The target is resistin like beta: MGPSSCLLLILIPILQLMTPGSTQCSLDSVMDKKIKDVLGSLEFSSSPITKKLSCISVNSRGRLSSCPAGMTVTGCACGYGCGSWDVQLETTCHCQCSVVDWTTARCCHLA

The starting binder is an antibody Fv: VH: QVQLQESGPGLVKPSQTLSLTCSFSGFSISTPLYTYGWIRQPSGKGLEWLAYITYLDFTPYNPSLKSRLTISKDTSKNQVSLKITSVTAADTAVYFCARADHDFFAYWGQGTLVTVSS VL: DIQMTQSTSSLSASVGDRVTITCRASQRIDKMLAWYQQKPGKAVKLLIYYAFLLQSGVPSRFSGSGSGTDYTLTISSLQQEDFATYFCQQNLNDTATFGQGTKLEIK

Folding the sequences together gives this model.
């Protein structure tokens, strides 16, 4: 964690104490530029934060359901009251009960 | 290369049974999670789904046509077939076979025209 | 039965235009929707599935959006090869239904 995001609430009092008798307009301009530069760095480092988790449910008859390429299995559901399942090859929900009518894979990606 | 090829009679007389075959190459129809379907299109009109068959042999049919439709697989020939009984002029269309990946038809054949005429 | 309605049967546009095609379901379909492209003499091509996923090999100028009952296909900058008929299709239950199609023509 860089000092910038956690420091906004802490830095404001410190910056107020560190402004000696310079002209207000000149110092404010320099501080504004520095703050923008720091925030720009954080925004670059946090570029993935602008993406949202987007999910679909893939339902298939039987004991298997598989996610499309580029998506990750985040959970499985099984019909007929089956509570036993695993994920095969990191892509496929497998419902393990002897009688299963459907399998649903919850598939997600960052978009 | 995934390829699908429809084969059909071209011309069928009213009241007869229309038989269509789809031959697949580049993969096996026994591959898990794939579903195979038939879709038709009368001239100048939209697409109408007829039937599916899944790799586990579950066979949903279009409810309006269900009594006249039979879909089947022959894994040894790598083929899926559709039969339509008691045909009328309303069954004149281009017939497509398709493979569905993840519930939607990812690969289609070129289609075969079937005309129902005396 | 879930009916799919494409209210526009024909649409004229020029190369470079942004084009949208709409599709409405008679009930909520939970993004169980695909878009297809049909050209004479060519196999039907899947463009978009699950309302927003781009099929492999489809140019990125195609995109899909929507939820509930209302869905759209967007072509961000129309190319010469994009003049075709476009169909939506739902698959929420064990039955599939298609919209009537929207023919995209050269202006």
């Amino acid at each position: 964690m860089g000092p910038s995001s956690c420091l906004l609430l802490i830095l404001i009092p410190i910056l107020q104490l560190m402004t000696p008798g310079s002209t207000q307009c000149s110092l404010d301009s320099v501080m504004d530029k520095k703050i923008k530069d720091v925030l720009g760095s954080l925004e670059f480092s946090s570029s993935p934060i602008t993406k949202k988790l987007s999910c679909i449910s893939v339902n298939s008859r039987g004991r298997l359901s598989s996610c499309p390429a580029g998506m990750t299995v985040t959970g499985c559901a099984c019909g007929y009251g089956c509570g036993s399942w695993d994920v095969q090859l990191e892509t496929t929900c497998h419902c393990q009960c002897s009688v299963v009518d459907w399998t649903t894979a919850r598939c997600c990606h960052l978009a | 290369q995934v390829q699908l090829q429809e084969s059909g009679p071209g011309l069928v007389k009213p009241s007869q049974t229309l038989s269509l075959t789809c031959s697949f190459s580049g993969f096996s129809i026994s591959t898990p999670l794939y579903t195979y379907g038939w879709i038709r299109q009368p001239s100048g009109k939209g697409l109408e789904w007829l039937a599916y068959i899944t790799y586990l042999d579950f066979t949903p049919y279009n409810p309006s046509l269900k009594s006249r439709l039979t879909i089947s697989k022959d894994t040894s020939k790598n083929q899926v077939s559709l039969k339509i009984t008691s045909v009328t002029a309303a069954d004149t269309a281009v017939y497509f076979c398709a493979r569905a990946d993840h519930d939607f038809f990812a690969y289609w054949g070129q289609g075969t025209l079937v005309t129902v005429s005396s | 039965d879930i009916q799919m309605t494409q209210s526009t049967s024909s649409l004229s546009a020029s190369v470079g235009d942004r084009v949208t095609i709409t599709c409405r379901a008679s009930q909520r379909i939970d993004k169980m929707l695909a878009w297809y492209q049909q050209k004479p003499g060519k196999a039907v091509k899947l463009l978009i599935y699950y309302a927003f996923l781009l099929q492999s090999g489809v140019p990125s100028r195609f995109s899909g959006s929507g939820s509930g009952t209302d869905y759209t296909l967007t072509i961000s900058s129309l190319q010469q090869e994009d003049f075709a008929t476009y169909f939506c299709q739902q698959n929420l239950n064990d039955t599939a239904t298609f919209g009537q199609g929207t023919k995209l023509e050269i202006k």

Every structure and outcome here is a computed prediction, and none has been tested in an experiment.

## Candidate 1: H:Tyr55→Arg

When H:Tyr55→Arg is applied to the starting design, predicted binding weakens sharply. (H: and L: mark the binder's heavy and light chains, each numbered sequentially; target residues have no prefix.) This CDR-H2 tyrosine only grazes the target's Leu64, yet with arginine the binder cannot be placed reliably. A flexible, charged side chain may be a poor neighbour for leucine, though so light a contact hardly explains the loss. The starting design remains the current lead.

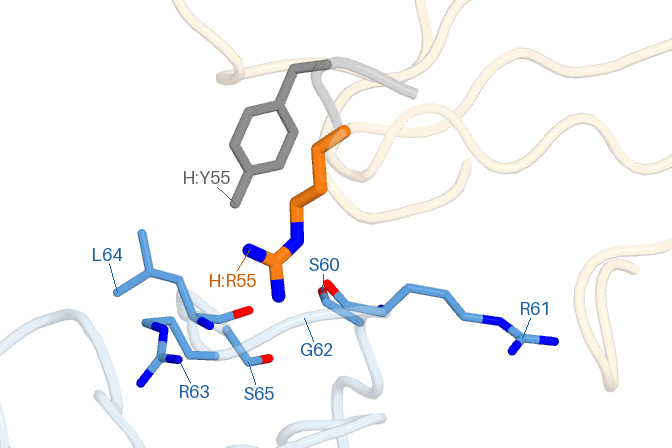
H:Tyr55→Arg overlaid on the lead's pose, with the old side chain gray, the new one orange and target residues, including Arg61 and Leu64, blue. The close-ups each come from a single predicted structure, whose polar contacts are dashed; the text goes by what most predictions agree on, which may be fewer bonds.

## Candidate 2: H:Leu33→Phe and H:Asp103→Ser

Consider H:Leu33→Phe together with H:Asp103→Ser. Relative to the current lead, predicted affinity is greatly lowered. H:Leu33 in CDR-H1 rests against Leu64 and Ser66, while H:Asp103 in CDR-H3 brushes Val58 and Asn59. The variant has no dependable binding geometry. Phenylalanine may be too bulky here, but either swap could be responsible.

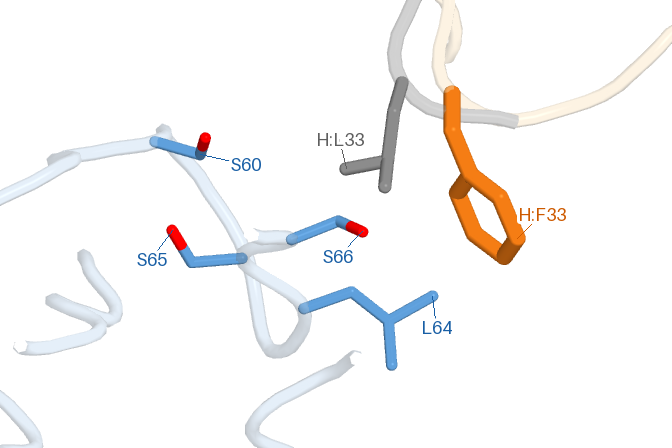
H:Leu33→Phe overlaid on the lead's pose, beside the target's Leu64 and Ser66.

## Candidate 3: H:Leu33→Asp

If H:Leu33→Asp is engineered into this binder, the target is expected to find it a looser partner. Leucine offers a nonpolar surface to Leu64 and Ser66, whereas aspartate brings a charge that prefers to stay in water. That mismatch is a plausible cause, although the new contacts are uncertain.

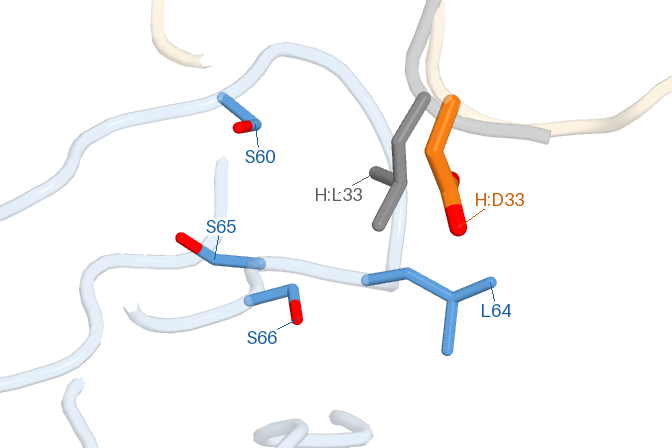
H:Leu33→Asp superimposed on the lead's pose, near target residues Leu64, Ser65 and Ser66.

## Candidate 4: L:Leu53→Phe

When L:Leu53→Phe is applied, the modelled hold on the target becomes much weaker. This CDR-L2 leucine nestles against Pro68 and Met71, both in a target loop. Phenylalanine is also hydrophobic, but it yields no convincing complex, which suggests that size and shape matter here too.

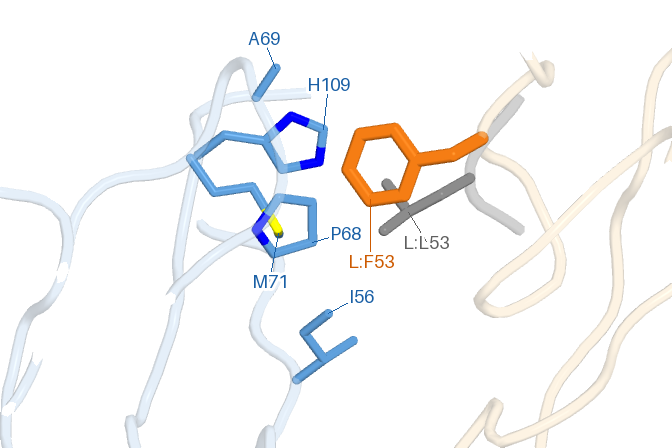
L:Leu53→Phe with the target's Ile56, Pro68 and Met71.

## Candidate 5: L:Phe52→Val

Consider L:Phe52→Val. Computed affinity falls far below that of the current lead. The phenylalanine, also in CDR-L2, lies against Ile56 on a target strand. With valine the binder's position is unresolved; its short, branched side chain may simply lack the reach to meet that strand.

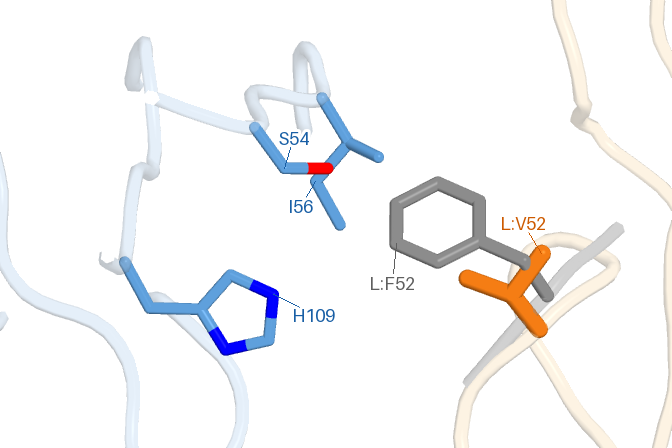
L:Phe52→Val alongside target residues Ser54, Ile56 and His109.

## Candidate 6: H:His102→Ser and L:Tyr50→Ile

If H:His102→Ser and L:Tyr50→Ile are built in, the binder is predicted to be a far looser partner. H:His102 hydrogen-bonds to the backbone of Ser66 and fits against Ser66, Cys67 and Pro68. L:Tyr50 covers Ile56 and Val58. Both rings give way to smaller side chains, and no trustworthy arrangement emerges. Lost packing is a likely cause, but it cannot be assigned to either swap alone.

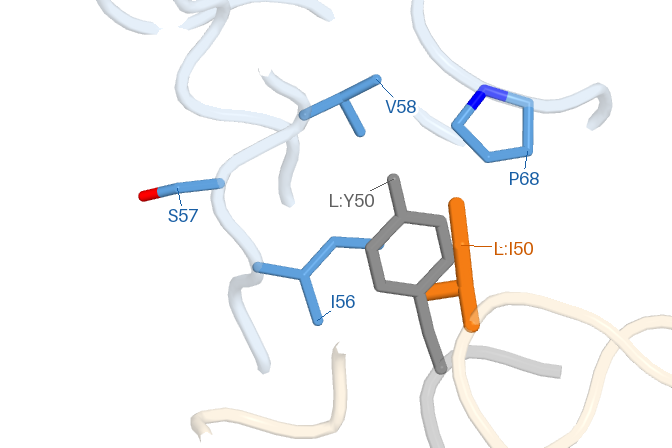
L:Tyr50→Ile with the target's Ile56, Val58 and Pro68.

## Candidate 7: L:Leu53→Asp

When L:Leu53→Asp is applied, binding is expected to weaken severely. The leucine's partners, Pro68 and Met71, have nonpolar side chains that offer a carboxylate nothing in return for shedding water. The variant cannot be positioned with confidence. Taken with the phenylalanine result, this suggests a need for a hydrophobic residue of moderate size.

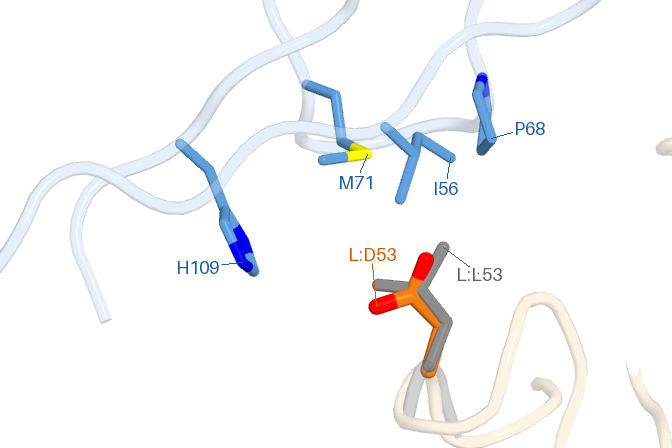
L:Leu53→Asp overlaid on the lead's pose, near the target's Pro68 and Met71.

## Candidate 8: H:Leu33→Val and L:Phe52→Glu

Consider H:Leu33→Val paired with L:Phe52→Glu. Against the current lead, modelled affinity drops steeply. Valine shortens the side chain that meets Leu64 and Ser66, and glutamate puts a charge where a ring met Ile56. Either could undermine hydrophobic packing, but their effects are not separated and the resulting interface is uncertain.

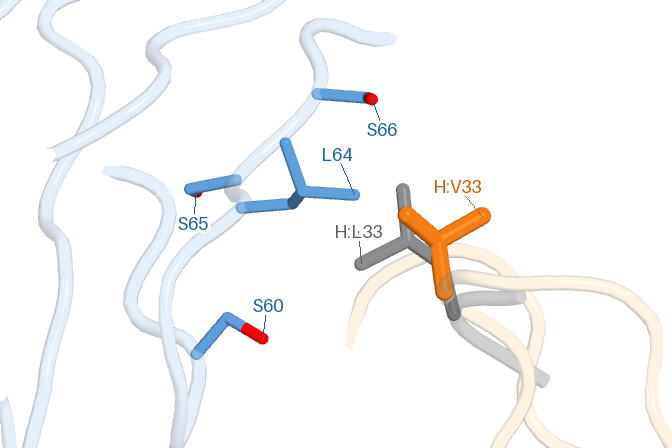
H:Leu33→Val beside target residues Ser60, Leu64 and Ser66.

## Candidate 9: H:Tyr55→His

If H:Tyr55→His is introduced, the target is predicted to find the binder a much looser partner. Histidine keeps an aromatic ring but, like arginine, gives no reliable complex. Tyrosine's glancing contact with Leu64 does not account for this sensitivity. It may instead help to shape the binder's own loops.

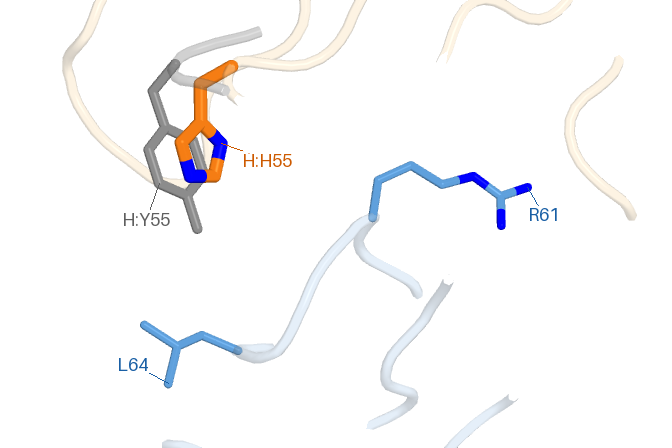
H:Tyr55→His with the target's Arg61 and Leu64.

## Candidate 10: H:Leu33→Lys and H:Phe58→Leu

When H:Leu33→Lys and H:Phe58→Leu are applied together, computed binding weakens greatly. Lysine brings a charge to the position facing Leu64 and Ser66. In CDR-H2, H:Phe58 leans on Arg61, and leucine lacks the flat aromatic face that often suits arginine. Either change could hurt, and the variant's placement is too doubtful to say more.

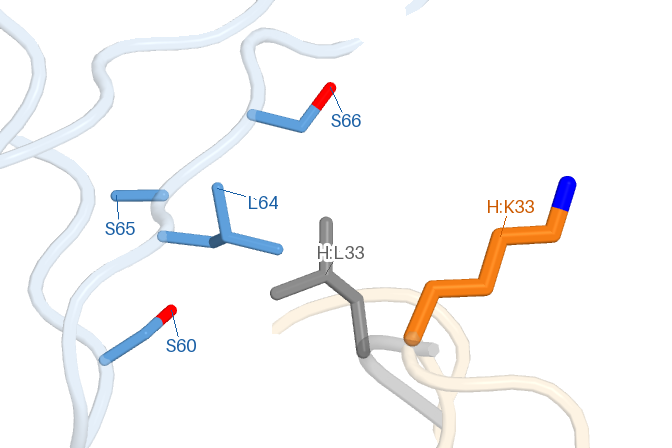
H:Leu33→Lys superimposed on the lead's pose, beside the target's Leu64 and Ser66.

## Candidate 11: H:Thr54→Asn

Consider H:Thr54→Asn. Relative to the current lead, predicted affinity is raised. The CDR-H2 threonine makes no consistent contact with the target, while asparagine just reaches Arg61. Its amide extends farther than threonine's hydroxyl and may suit this polar spot, though such a faint contact is only a partial explanation. This candidate becomes the current lead, and H:Asn54 is carried forward.

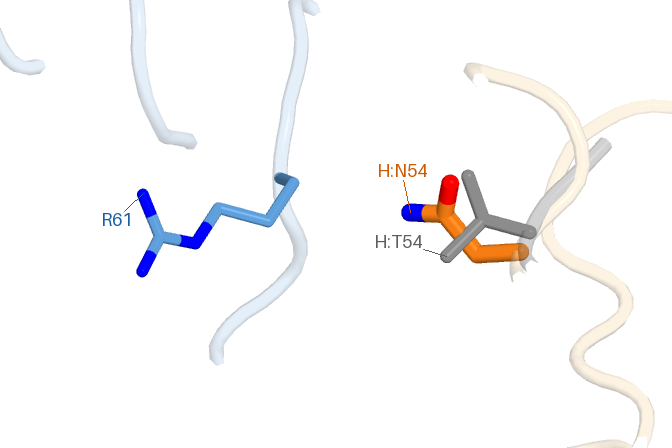
H:Thr54→Asn next to the target's Arg61.

## Candidate 12: L:Tyr49→His and L:Phe52→Leu

If L:Tyr49→His and L:Phe52→Leu are engineered in, the target is expected to find the binder an essentially unchanged partner. At framework position L:49, histidine sits against Pro68 as tyrosine does. L:Leu52 gives up the Ile56 contact and only skims Ser54, while H:His102 gains packing with Val58.

The changes may offset one another. They also suggest that the ring at L:52 is not indispensable, at least in this pairing. Neither swap is kept.

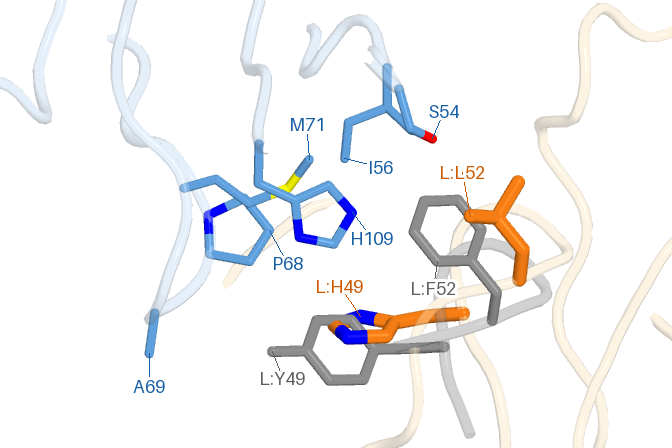
L:Tyr49→His and L:Phe52→Leu with target residues Ser54, Ile56 and Pro68.

## Candidate 13: L:Asp94→Phe

When L:Asp94→Phe is applied, the predicted grip on the target weakens drastically. This CDR-L3 aspartate forms a salt bridge with Arg61. Phenylalanine removes the negative charge and adds bulk, leaving no well-defined binding mode. The charge pair probably helps to anchor the binder.

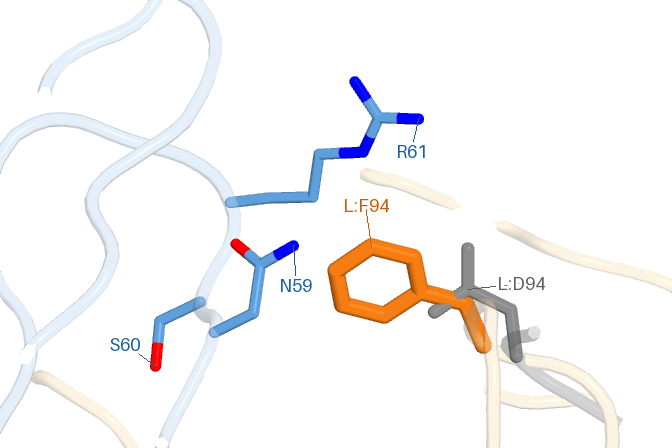
L:Asp94→Phe near the target's Asn59, Ser60 and Arg61.

## Candidate 14: H:Leu33→Gly

Consider H:Leu33→Gly. Compared with the current lead, computed affinity is much lower. Glycine has no side chain to set against Leu64 and Ser66, and the complex becomes uncertain. It may also loosen CDR-H1, which could explain why the penalty is heavier than that of aspartate in the starting design.

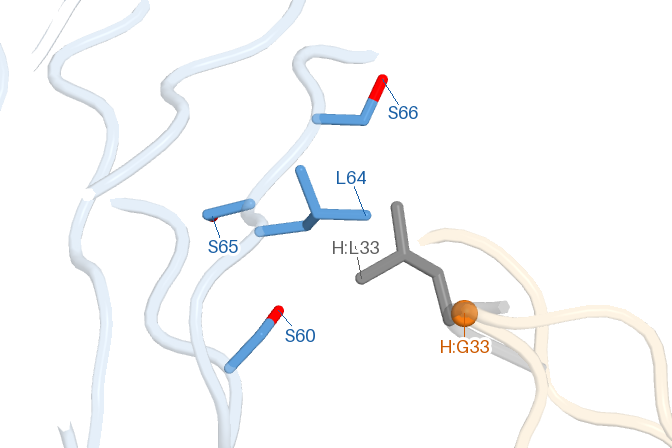
H:Leu33→Gly overlaid on the lead's pose, with target residues Leu64, Ser65 and Ser66.

## Candidate 15: H:His102→Asn

If H:His102→Asn is built in, the binder is modelled as a far looser partner. In the current lead, the histidine hydrogen-bonds to the Ser66 backbone and presses against Ser66 and Pro68. Asparagine can form hydrogen bonds too, yet it gives no credible fit. The ring's reach and packing surface seem to matter alongside its polarity.

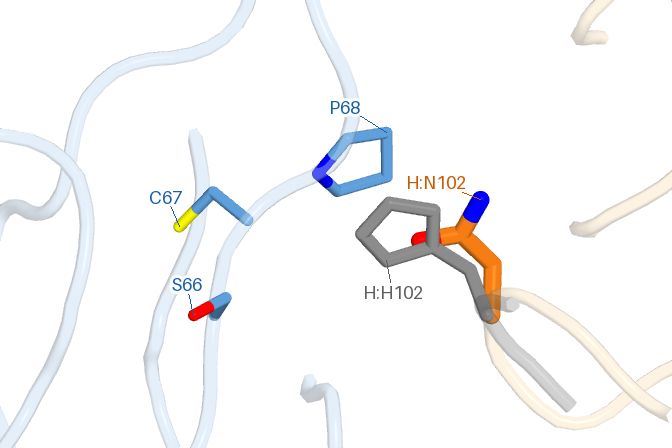
H:His102→Asn beside the target's Ser66, Cys67 and Pro68.

## Candidate 16: L:Tyr50→Asn and L:Leu53→Ile

When L:Tyr50→Asn and L:Leu53→Ile are applied, binding is predicted to weaken by a wide margin. A small polar amide replaces the ring over Ile56 and Val58, while isoleucine shifts the branch point of the side chain facing Pro68 and Met71. The first swap is chemically more drastic, but neither is tested alone, and the new contacts cannot be established.

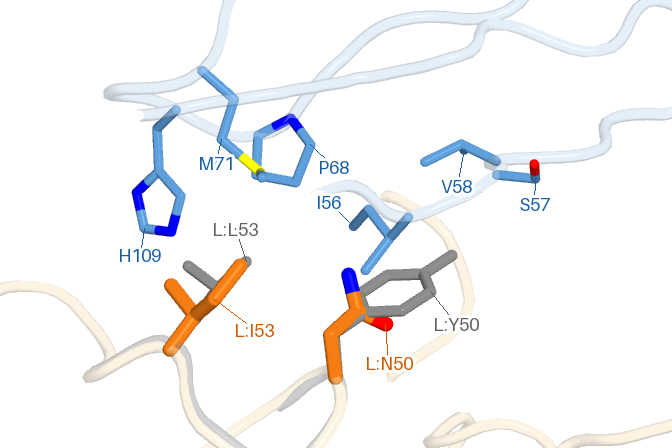
L:Tyr50→Asn and L:Leu53→Ile overlaid on the lead's pose, with the target's Ile56, Val58, Pro68 and Met71.

## Candidate 17: H:Asp103→Gln

Consider H:Asp103→Gln. Modelled affinity rises above that of the current lead. Where aspartate only brushes Val58 and Asn59, glutamine hydrogen-bonds to the backbone of Asn59 and to Ser60. It is one carbon longer and can donate hydrogen bonds as well as accept them, which likely suits this polar stretch of strand. H:Gln103 joins H:Asn54 in the new lead.

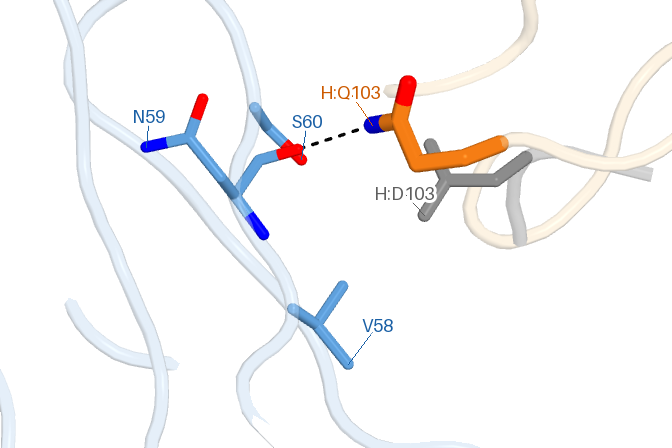
H:Asp103→Gln with target residues Val58, Asn59 and Ser60.

## Candidate 18: H:Pro60→Asp and L:Met32→Gln

If H:Pro60→Asp and L:Met32→Gln are engineered into this binder, the target is predicted to find it a tighter partner. Neither original residue engages the target steadily. Now H:Asp60 in CDR-H2 forms a salt bridge with Arg61, and L:Gln32 in CDR-L1 hydrogen-bonds to the backbone of Ser57.

Elsewhere, H:Asn54 gains a hydrogen bond to the Arg61 backbone, and H:Gln103 settles against Asn59. Both swaps appear to give polar target groups a matching partner, though their separate contributions are unknown. Both are kept.

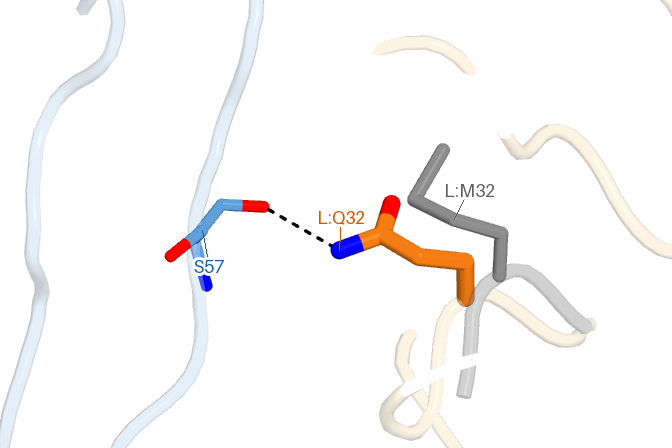
L:Met32→Gln next to the target's Ser57.

## The resulting design

Candidate 18 is the best of the series, with predicted binding far better than that of the start. It carries H:Thr54→Asn, H:Pro60→Asp, H:Asp103→Gln and L:Met32→Gln, and its interface is modelled with confidence.

Its sequence is: VH: QVQLQESGPGLVKPSQTLSLTCSFSGFSISTPLYTYGWIRQPSGKGLEWLAYINYLDFTDYNPSLKSRLTISKDTSKNQVSLKITSVTAADTAVYFCARADHQFFAYWGQGTLVTVSS VL: DIQMTQSTSSLSASVGDRVTITCRASQRIDKQLAWYQQKPGKAVKLLIYYAFLLQSGVPSRFSGSGSGTDYTLTISSLQQEDFATYFCQQNLNDTATFGQGTKLEIK

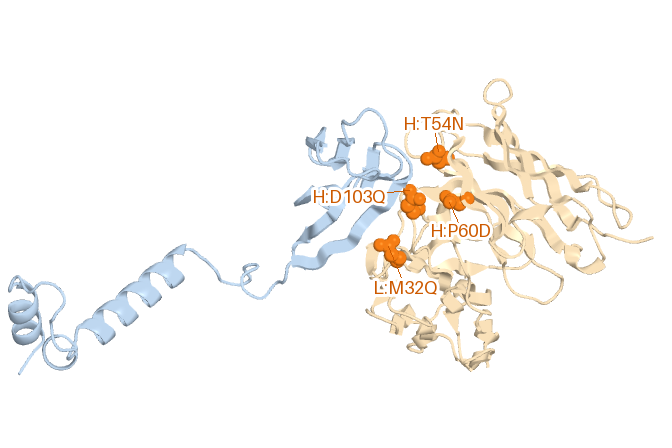
The whole final complex, with the target pale blue, the binder pale orange and side chains that differ from the start as orange spheres.

## What this target wants

The predictions favor well-fitted hydrophobic side chains on the target's nonpolar surfaces: leucine at H:33 against Leu64, and leucine at L:53 against Pro68 and Met71. L:52 seems to need a sizeable nonpolar residue, with phenylalanine reaching Ile56 and leucine tolerated alongside histidine at L:49. Aromatic rings at L:50, over Ile56 and Val58, and at H:58, against Arg61, look worth keeping, although they are changed only in paired swaps. Histidine is favored at H:102, where it combines packing with a bond to the Ser66 backbone. So is tyrosine at H:55, for reasons its contacts leave unclear.

Along the target's strand from Ser57 to Arg61, the predictions favor polar partners. Amide side chains at L:32, H:103 and H:54 hydrogen-bond to the backbone, while aspartates at L:94 and H:60 pair with the charge of Arg61.

They disfavor placing charge against the nonpolar patches, cutting packing side chains short, enlarging L:Leu53 to a ring, and giving up the salt bridge at L:94.